# Tuning a nanobody against an EthD family reductase

The target is an EthD family reductase from a Deltaproteobacteria bacterium: MATHRLIVFTEPMPGREDEYNKWYDEVHLKEVLEVDGFVAAQRFELSETQAAVGGEPAEPPSRFMAIYEIEADDAQKVLDGLGASAGTMNMSDAMNMAEAKAFAFTAIGPRVLST

The starting nanobody, numbered sequentially along its chain: EVQLQASGGGLVQAGGSLRLSCAASGRTISNAPMAWFRQAPGKEREFVTAIIGKYNATSYTDSVKGRFTISRDNAKNTVYLEMNSLKPEDTAVYYCATLPENSWFGFFVPEYAEYWGQGTQVTVSS

Co-folded model of the target and the binder:
Amino acid sequence: MATHRLIVFTEPMPGREDEYNKWYDEVHLKEVLEVDGFVAAQRFELSETQAAVGGEPAEPPSRFMAIYEIEADDAQKVLDGLGASAGTMNMSDAMNMAEAKAFAFTAIGPRVLST
Amino acid sequence: EVQLQASGGGLVQAGGSLRLSCAASGRTISNAPMAWFRQAPGKEREFVTAIIGKYNATSYTDSVKGRFTISRDNAKNTVYLEMNSLKPEDTAVYYCATLPENSWFGFFVPEYAEYWGQGTQVTVSS
Repeated sequence: MATHRLIVFTEPMPGREDEYNKWYDEVHLKEVLEVDGFVAAQRFELSETQAAVGGEPAEPPSRFMAIYEIEADDAQKVLDGLGASAGTMNMSDAMNMAEAKAFAFTAIGPRVLST
Repeated sequence: EVQLQASGGGLVQAGGSLRLSCAASGRTISNAPMAWFRQAPGKEREFVTAIIGKYNATSYTDSVKGRFTISRDNAKNTVYLEMNSLKPEDTAVYYCATLPENSWFGFFVPEYAEYWGQGTQVTVSS
């Protein structure tokens, strides 16, 4: 099986951040992990500390991000399943759907650890 | 320009079967997210089922699971809904629709549908 990551950038609707975070943490992650091929997830918030490279910092894609870990021979089959399952998930209108972006990456090398 | 033509509705007794068709023109739908919605008298249009992607992943609202099957025929650019064990509560106008491409979010609410077919009436008598 191959290793993939689905990186999802989302924003709450204005004034609904607490509702959005509660729904994401308590409902949404679990429902995504029920889709075949998803094995783990972790949510992140944009850090106040950022690397500045060559001048002004780049504009971040969002304040919130989730990394989903996928193990599958064919990532497209997993993503098709996610798309289909979304129709029956408990989706919140506290998430700004217009700002949501997701990107899948496939591992091209082994995990390298510090010595 | 995408056009969707839904057909195959009719009057049927409870426990009966129907097959709806949604023929598309103006765009190939072989990998596109396609869905069926229905609207009963006096109710809002609601999601029934969808078929998504290269591998034809499907989902169904709970009330139709095990009774309805969505499929598509890429050669005919057509989506089907096979409805078995029909109940009076399945009575509605059935609509096919396209959903936004490449969206993993599955915006299966009517507000986000891109193109709608004409409705086809399904009536299930008791």

All structures and outcomes here are computed predictions, not measurements.

## Round 1: N102L

I'm tempted to drop N102L. Would that mean missing a better binder?

Prediction: No, it binds about the same.

In the nanobody's CDR3 loop, N102 has no consistent partner on the target, and leucine only grazes target M97. The added hydrophobic surface probably buries too little to matter. The starting design remains the current lead.

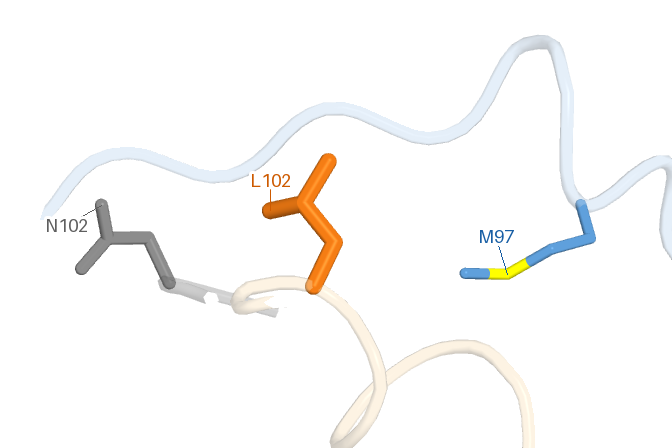
N102L near target M97, with the old binder overlaid on the new pose, the old side chain gray, the new one orange and the target blue. Throughout, dashed lines are the polar contacts of just the one model drawn; only those that persist from model to model count as bonds in the text.

## Round 2: F107N

Does F107N hold the target more firmly than the current lead does?

Prediction: Yes, more firmly.

This CDR3 phenylalanine rests against target M97, whereas asparagine settles against target M91. Binder W104 also picks up target G83. A smaller, polar side chain may let the loop seat more comfortably. The swap is carried forward.

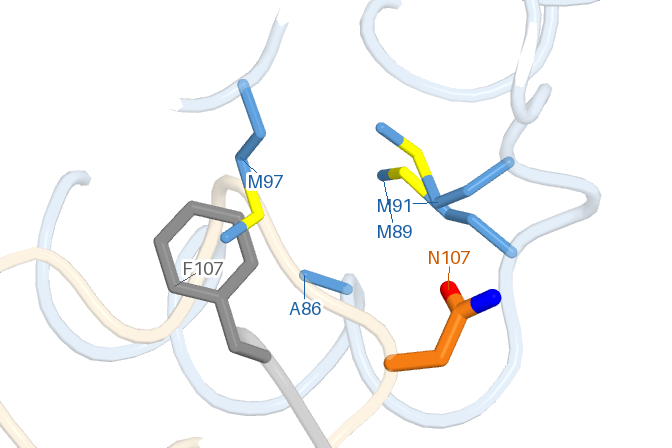
F107N among target A86, M89, M91 and M97.

## Round 3: Y55L

Hypothetically, would Y55L make binding worse or better?

Prediction: Much worse.

In CDR2, Y55 hydrogen-bonds to target D74, lies against target D74, Q76, K77 and D80, and bonds to that same D80 through its backbone. With leucine, the nanobody has no reliable placement. Leucine lacks both the flat ring and the hydroxyl, which likely suit this polar patch. Y55 stays.

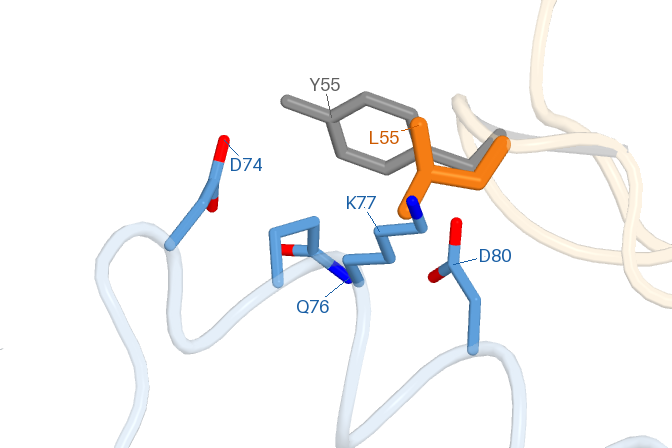
Y55L overlaid on the earlier pose, beside target D74, Q76, K77 and D80.

## Round 4: G53R/S59R/F105M

Is binding lost with G53R/S59R/F105M?

Prediction: Yes, it declines sharply.

In CDR2, G53 skims target D80, while S59 sits against target A84 and hydrogen-bonds to its backbone. CDR3's F105 contacts target V8, A100, K101 and A102. The variant finds no convincing pose. Long arginines may crowd the target helix, though losing the aromatic ring could also matter. None of the swaps is kept.

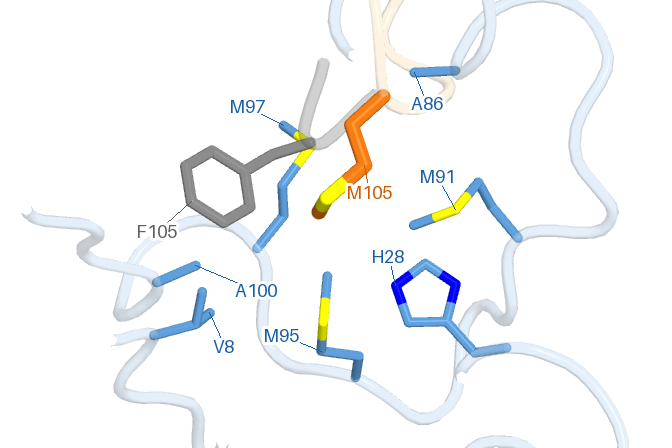
F105M overlaid on the earlier pose, near target V8, M95, M97 and A100.

## Round 5: A57G/F108H

Would dropping A57G/F108H mean missing a better binder?

Prediction: No, drop it; binding declines.

CDR2's A57 leans on target D80, but glycine only brushes target D80 and A84. In CDR3, histidine keeps phenylalanine's contact with target G87, which the nanobody's framework F47 now meets too. The cost could come from the missing methyl group, the more polar ring, or both.

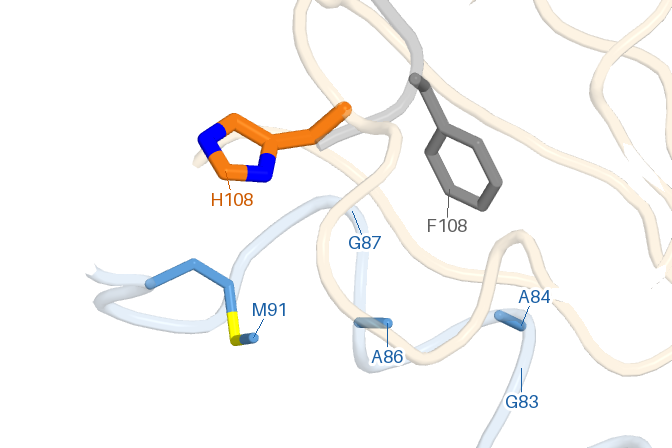
F108H beside target G83, A84, A86, G87 and M91.

## Round 6: Y55N

I'm curious: does Y55N leave the target more firmly bound than the current lead does?

Prediction: No, far less firmly.

Asparagine can form hydrogen bonds, yet this CDR2 variant cannot be placed with confidence. It is probably too short to reach target D74 while covering target Q76, K77 and D80. Together with leucine, it suggests that neither polarity nor hydrophobicity alone replaces tyrosine. The current lead stands.

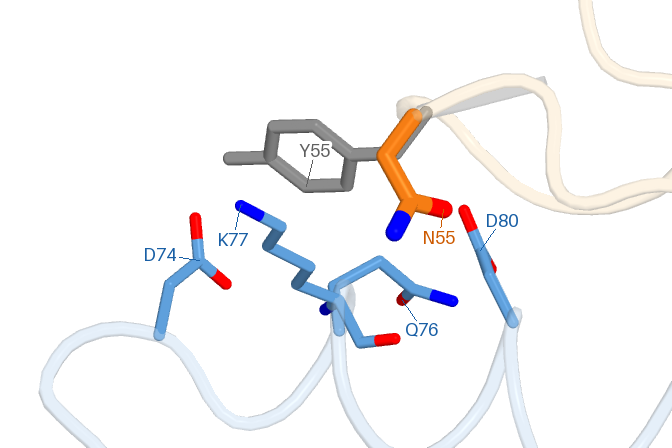
Y55N overlaid on the earlier pose, with target D74, Q76, K77 and D80.

## Round 7: I52L/G53S/A57L

Would I52L/G53S/A57L make this a worse binder or a better one?

Prediction: Far worse.

These CDR2 residues line a target helix: binder I52 meets its G83 and A84, while binder A57 and, faintly, G53 meet its D80. No dependable pose emerges after the swaps. Extra bulk or altered branching may spoil a close fit, but their effects cannot be separated. All are discarded.

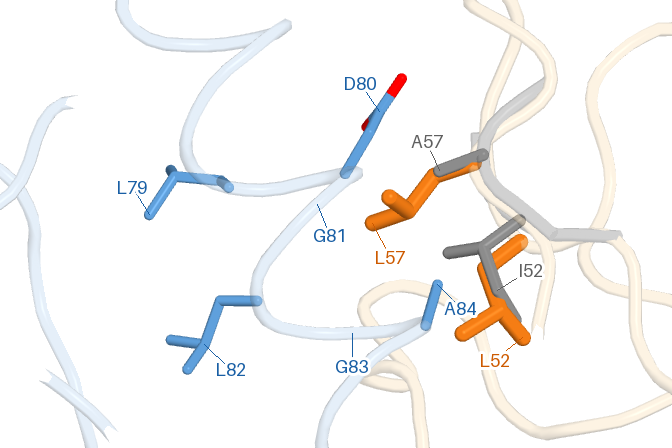
A57L and I52L overlaid on the earlier pose, along target L79 through A84.

## Round 8: T58E/G106T

Is binding lost with T58E/G106T?

Prediction: No, it's gained.

CDR2 position 58 only grazes target A84 with either side chain. In CDR3, G106 skims target A86 and M97, whereas threonine presses against that methionine. Binder F108 also gains target A84. Threonine may fill a gap or steady the loop, though glutamate could contribute too. Both swaps join the current lead.

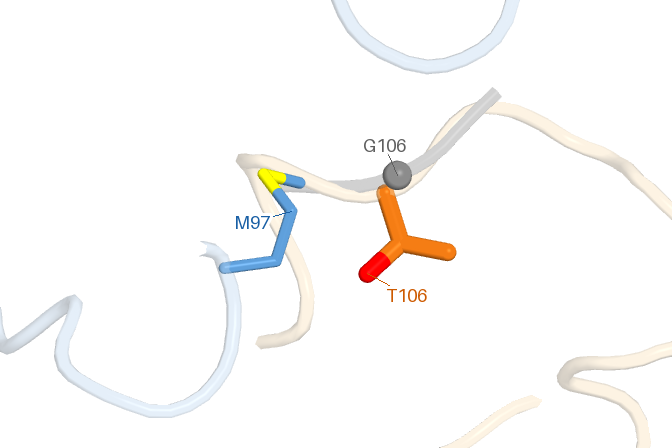
G106T next to target M97.

## Round 9: T106F/F108V

I'm tempted to skip T106F/F108V. Would I miss a better binder?

Prediction: No, skip it; binding weakens.

Within CDR3, position 106 keeps its contact with target M97. F108 lies against target A84 and G87, with a backbone-to-backbone hydrogen bond to the latter. Valine touches target A86 and G87 without that bond, and binder F47 gains target G87. The smaller, branched valine may shift the backbone, or the new ring at 106 may crowd the loop.

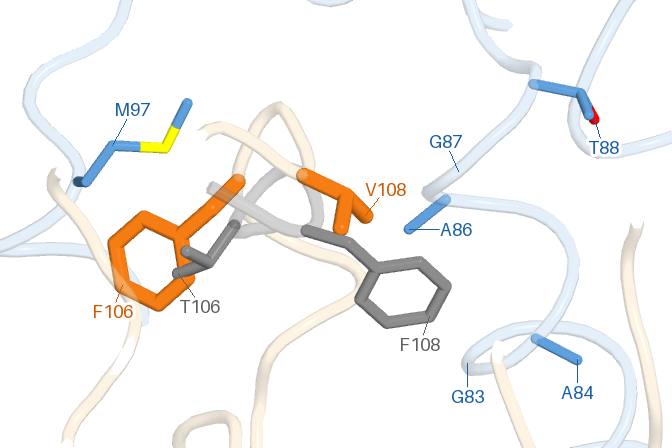
F108V and T106F near target A84, A86, G87 and M97.

## Round 10: A57N/S59W

Does A57N/S59W grip the target more firmly than the current lead?

Prediction: No, much less firmly.

CDR2's small A57 and S59 fit against target D80 and A84 respectively, with serine bonding to the target backbone. Enlarging both leaves the nanobody's position uncertain. There is probably little room here, especially for tryptophan, which also removes serine's hydroxyl. Neither swap is retained.

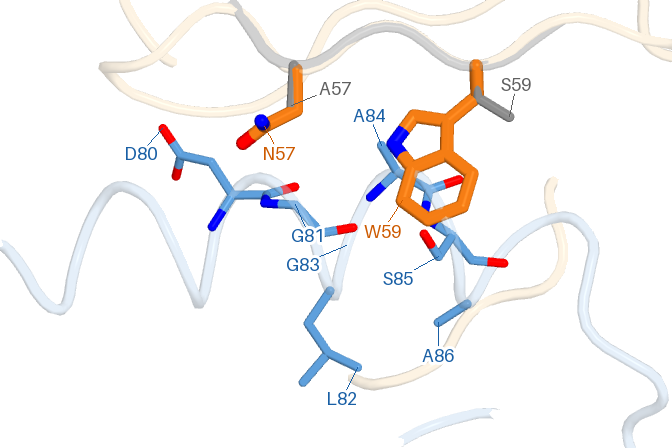
S59W and A57N overlaid on the earlier pose, along target D80 through A86.

## Round 11: K54R

Hypothetically, would K54R make binding worse or better?

Prediction: Neither; it is about the same.

Both lysine and arginine at this CDR2 position hydrogen-bond to target D80 through their backbone. With that bond and the positive charge preserved, little seems to change. The current lead keeps K54.

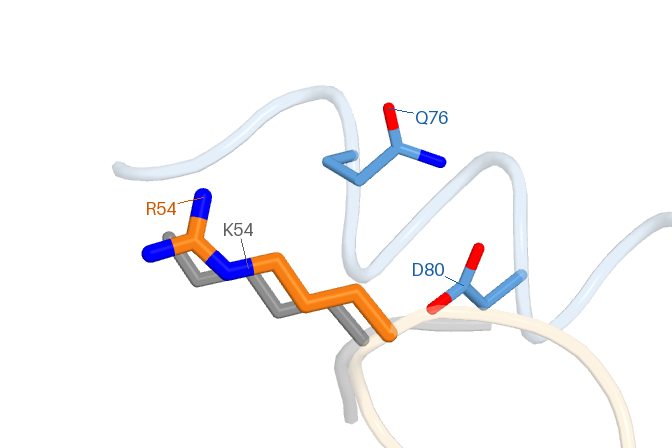
K54R beside target Q76 and D80.

## Round 12: E101G/N107Y

Does E101G/N107Y cost any binding?

Prediction: Yes, binding declines.

CDR3 position 101 makes no lasting target contact either way. N107 rests on target M91, but tyrosine finds no stable partner, and binder F105 now meets that methionine. This fits round 2's suggestion that a large ring is awkward at 107, although glycine might also loosen the loop. The pair is set aside.

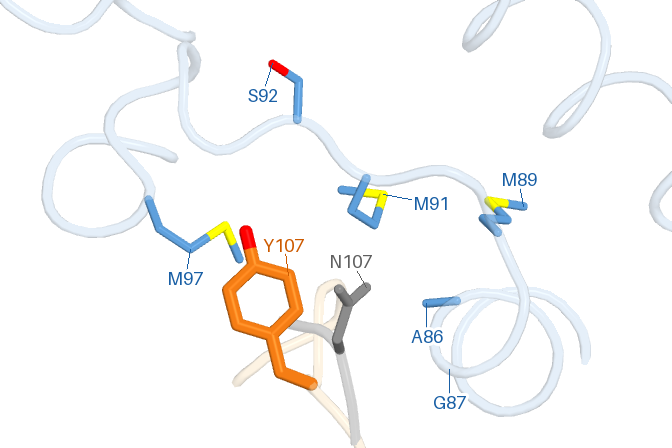
N107Y among target A86, G87, M89, M91, S92 and M97.

## Round 13: Y55L/S59P

If I leave out Y55L/S59P, am I missing a better binder?

Prediction: No, leave it out; binding falls steeply.

These CDR2 swaps remove the hydroxyls that bond to target D74 and the backbone of target A84, and no trustworthy pose remains. Y55L was already very damaging alone, so this says little about proline itself.

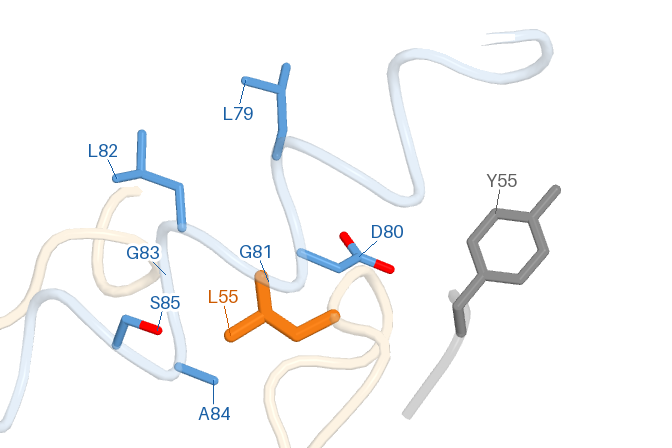
Y55L overlaid on the earlier pose, with target L79 through S85.

## Round 14: N102L/F105L/V109R

I wonder, does N102L/F105L/V109R hold the target more firmly than the current lead?

Prediction: Yes, more firmly.

CDR3 rearranges its contacts. Position 102, previously unengaged, now lies against target A100, K101 and A102. F105 touched target V8, M95, M97, A100 and A102, while leucine concentrates on target M91, M95 and M97, whose flexible, greasy side chains suit it. V109 had no steady partner, but arginine forms a salt bridge with target D93. Binder W104 also gains target V8, and binder K54 gains target Q76.

N102L did little alone, so perhaps shrinking residue 105 makes room for it. No single swap can claim the gain, and all three are carried forward.

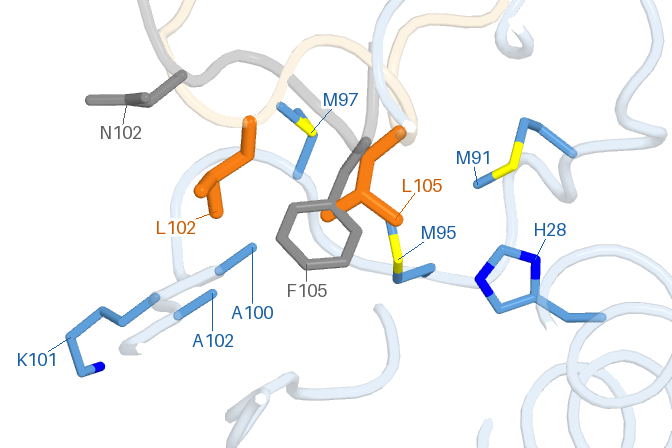
F105L and N102L among target M91, M95, M97, A100, K101 and A102.

## Round 15: R109L/Y112L

Would R109L/Y112L make the nanobody worse at binding or better?

Prediction: Much worse.

In CDR3, R109 loses its salt bridge to target D93 and Y112 its contact with target M97, with neither leucine engaging steadily. Binder L102 also slips off target K101 and A102, and binder L105 off target M91.

Binder W104 and T106 gain target G83 and M97 respectively, and binder N107 bonds to the backbone of target G87. These additions apparently cannot offset losing the charge and the ring together. The current lead is unchanged.

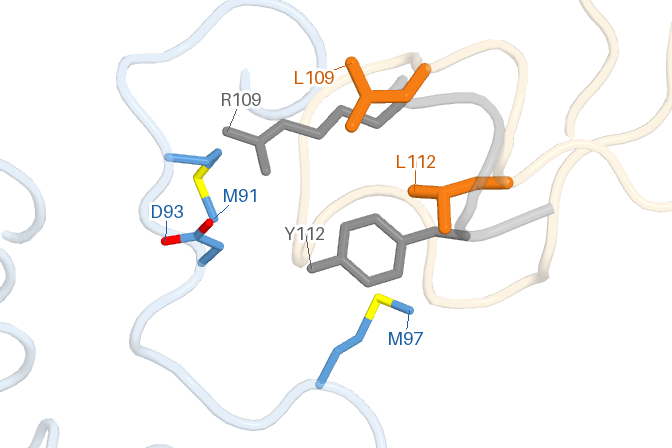
R109L and Y112L near target M91, D93 and M97.

## What this target wants

The best design comes from round 14 and carries T58E/N102L/F105L/G106T/F107N/V109R. It is predicted to bind far better than the start, with a confidently modelled interface.

Its sequence: EVQLQASGGGLVQAGGSLRLSCAASGRTISNAPMAWFRQAPGKEREFVTAIIGKYNAESYTDSVKGRFTISRDNAKNTVYLEMNSLKPEDTAVYYCATLPELSWLTNFRPEYAEYWGQGTQVTVSS

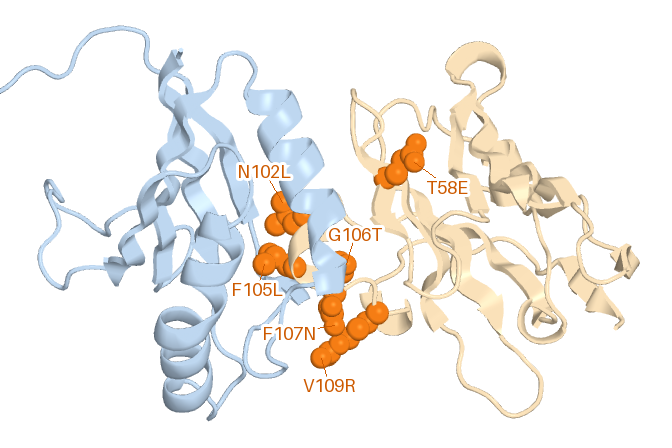
The final complex, with the target pale blue, the binder pale orange and side chains changed from the start as orange spheres.

In CDR2, the predictions favor a close fit to the helix around target D80 and A84. Tyrosine at binder position 55 has the clearest support, offering a broad ring and a hydroxyl for target D74. Binder I52 and the small G53, A57 and S59 look worth preserving, though they changed only in combinations. Position 54 bonds through its backbone and accepts lysine or arginine.

In CDR3, they favor hydrophobic packing with well-placed polar groups. Binder W104, never swapped, nestles among target L6, V8, L82, M89 and A102. Binder L102 covers target A100 through A102, and binder F108 covers target A84, A86 and G87. Binder P100, L105 and Y112 meet the target's methionine patch. The compact N107 hydrogen-bonds to the backbone of target A86 and M89, while binder R109 supplies a positive charge for target D93. Binder E58 and T106 helped as a pair, but the final contacts do not explain why.

The predictions argue against replacing binder Y55 and, less directly, against adding bulk at 53, 57 or 59, placing an aromatic ring at 107, shrinking A57 or F108, or removing R109 and Y112 together.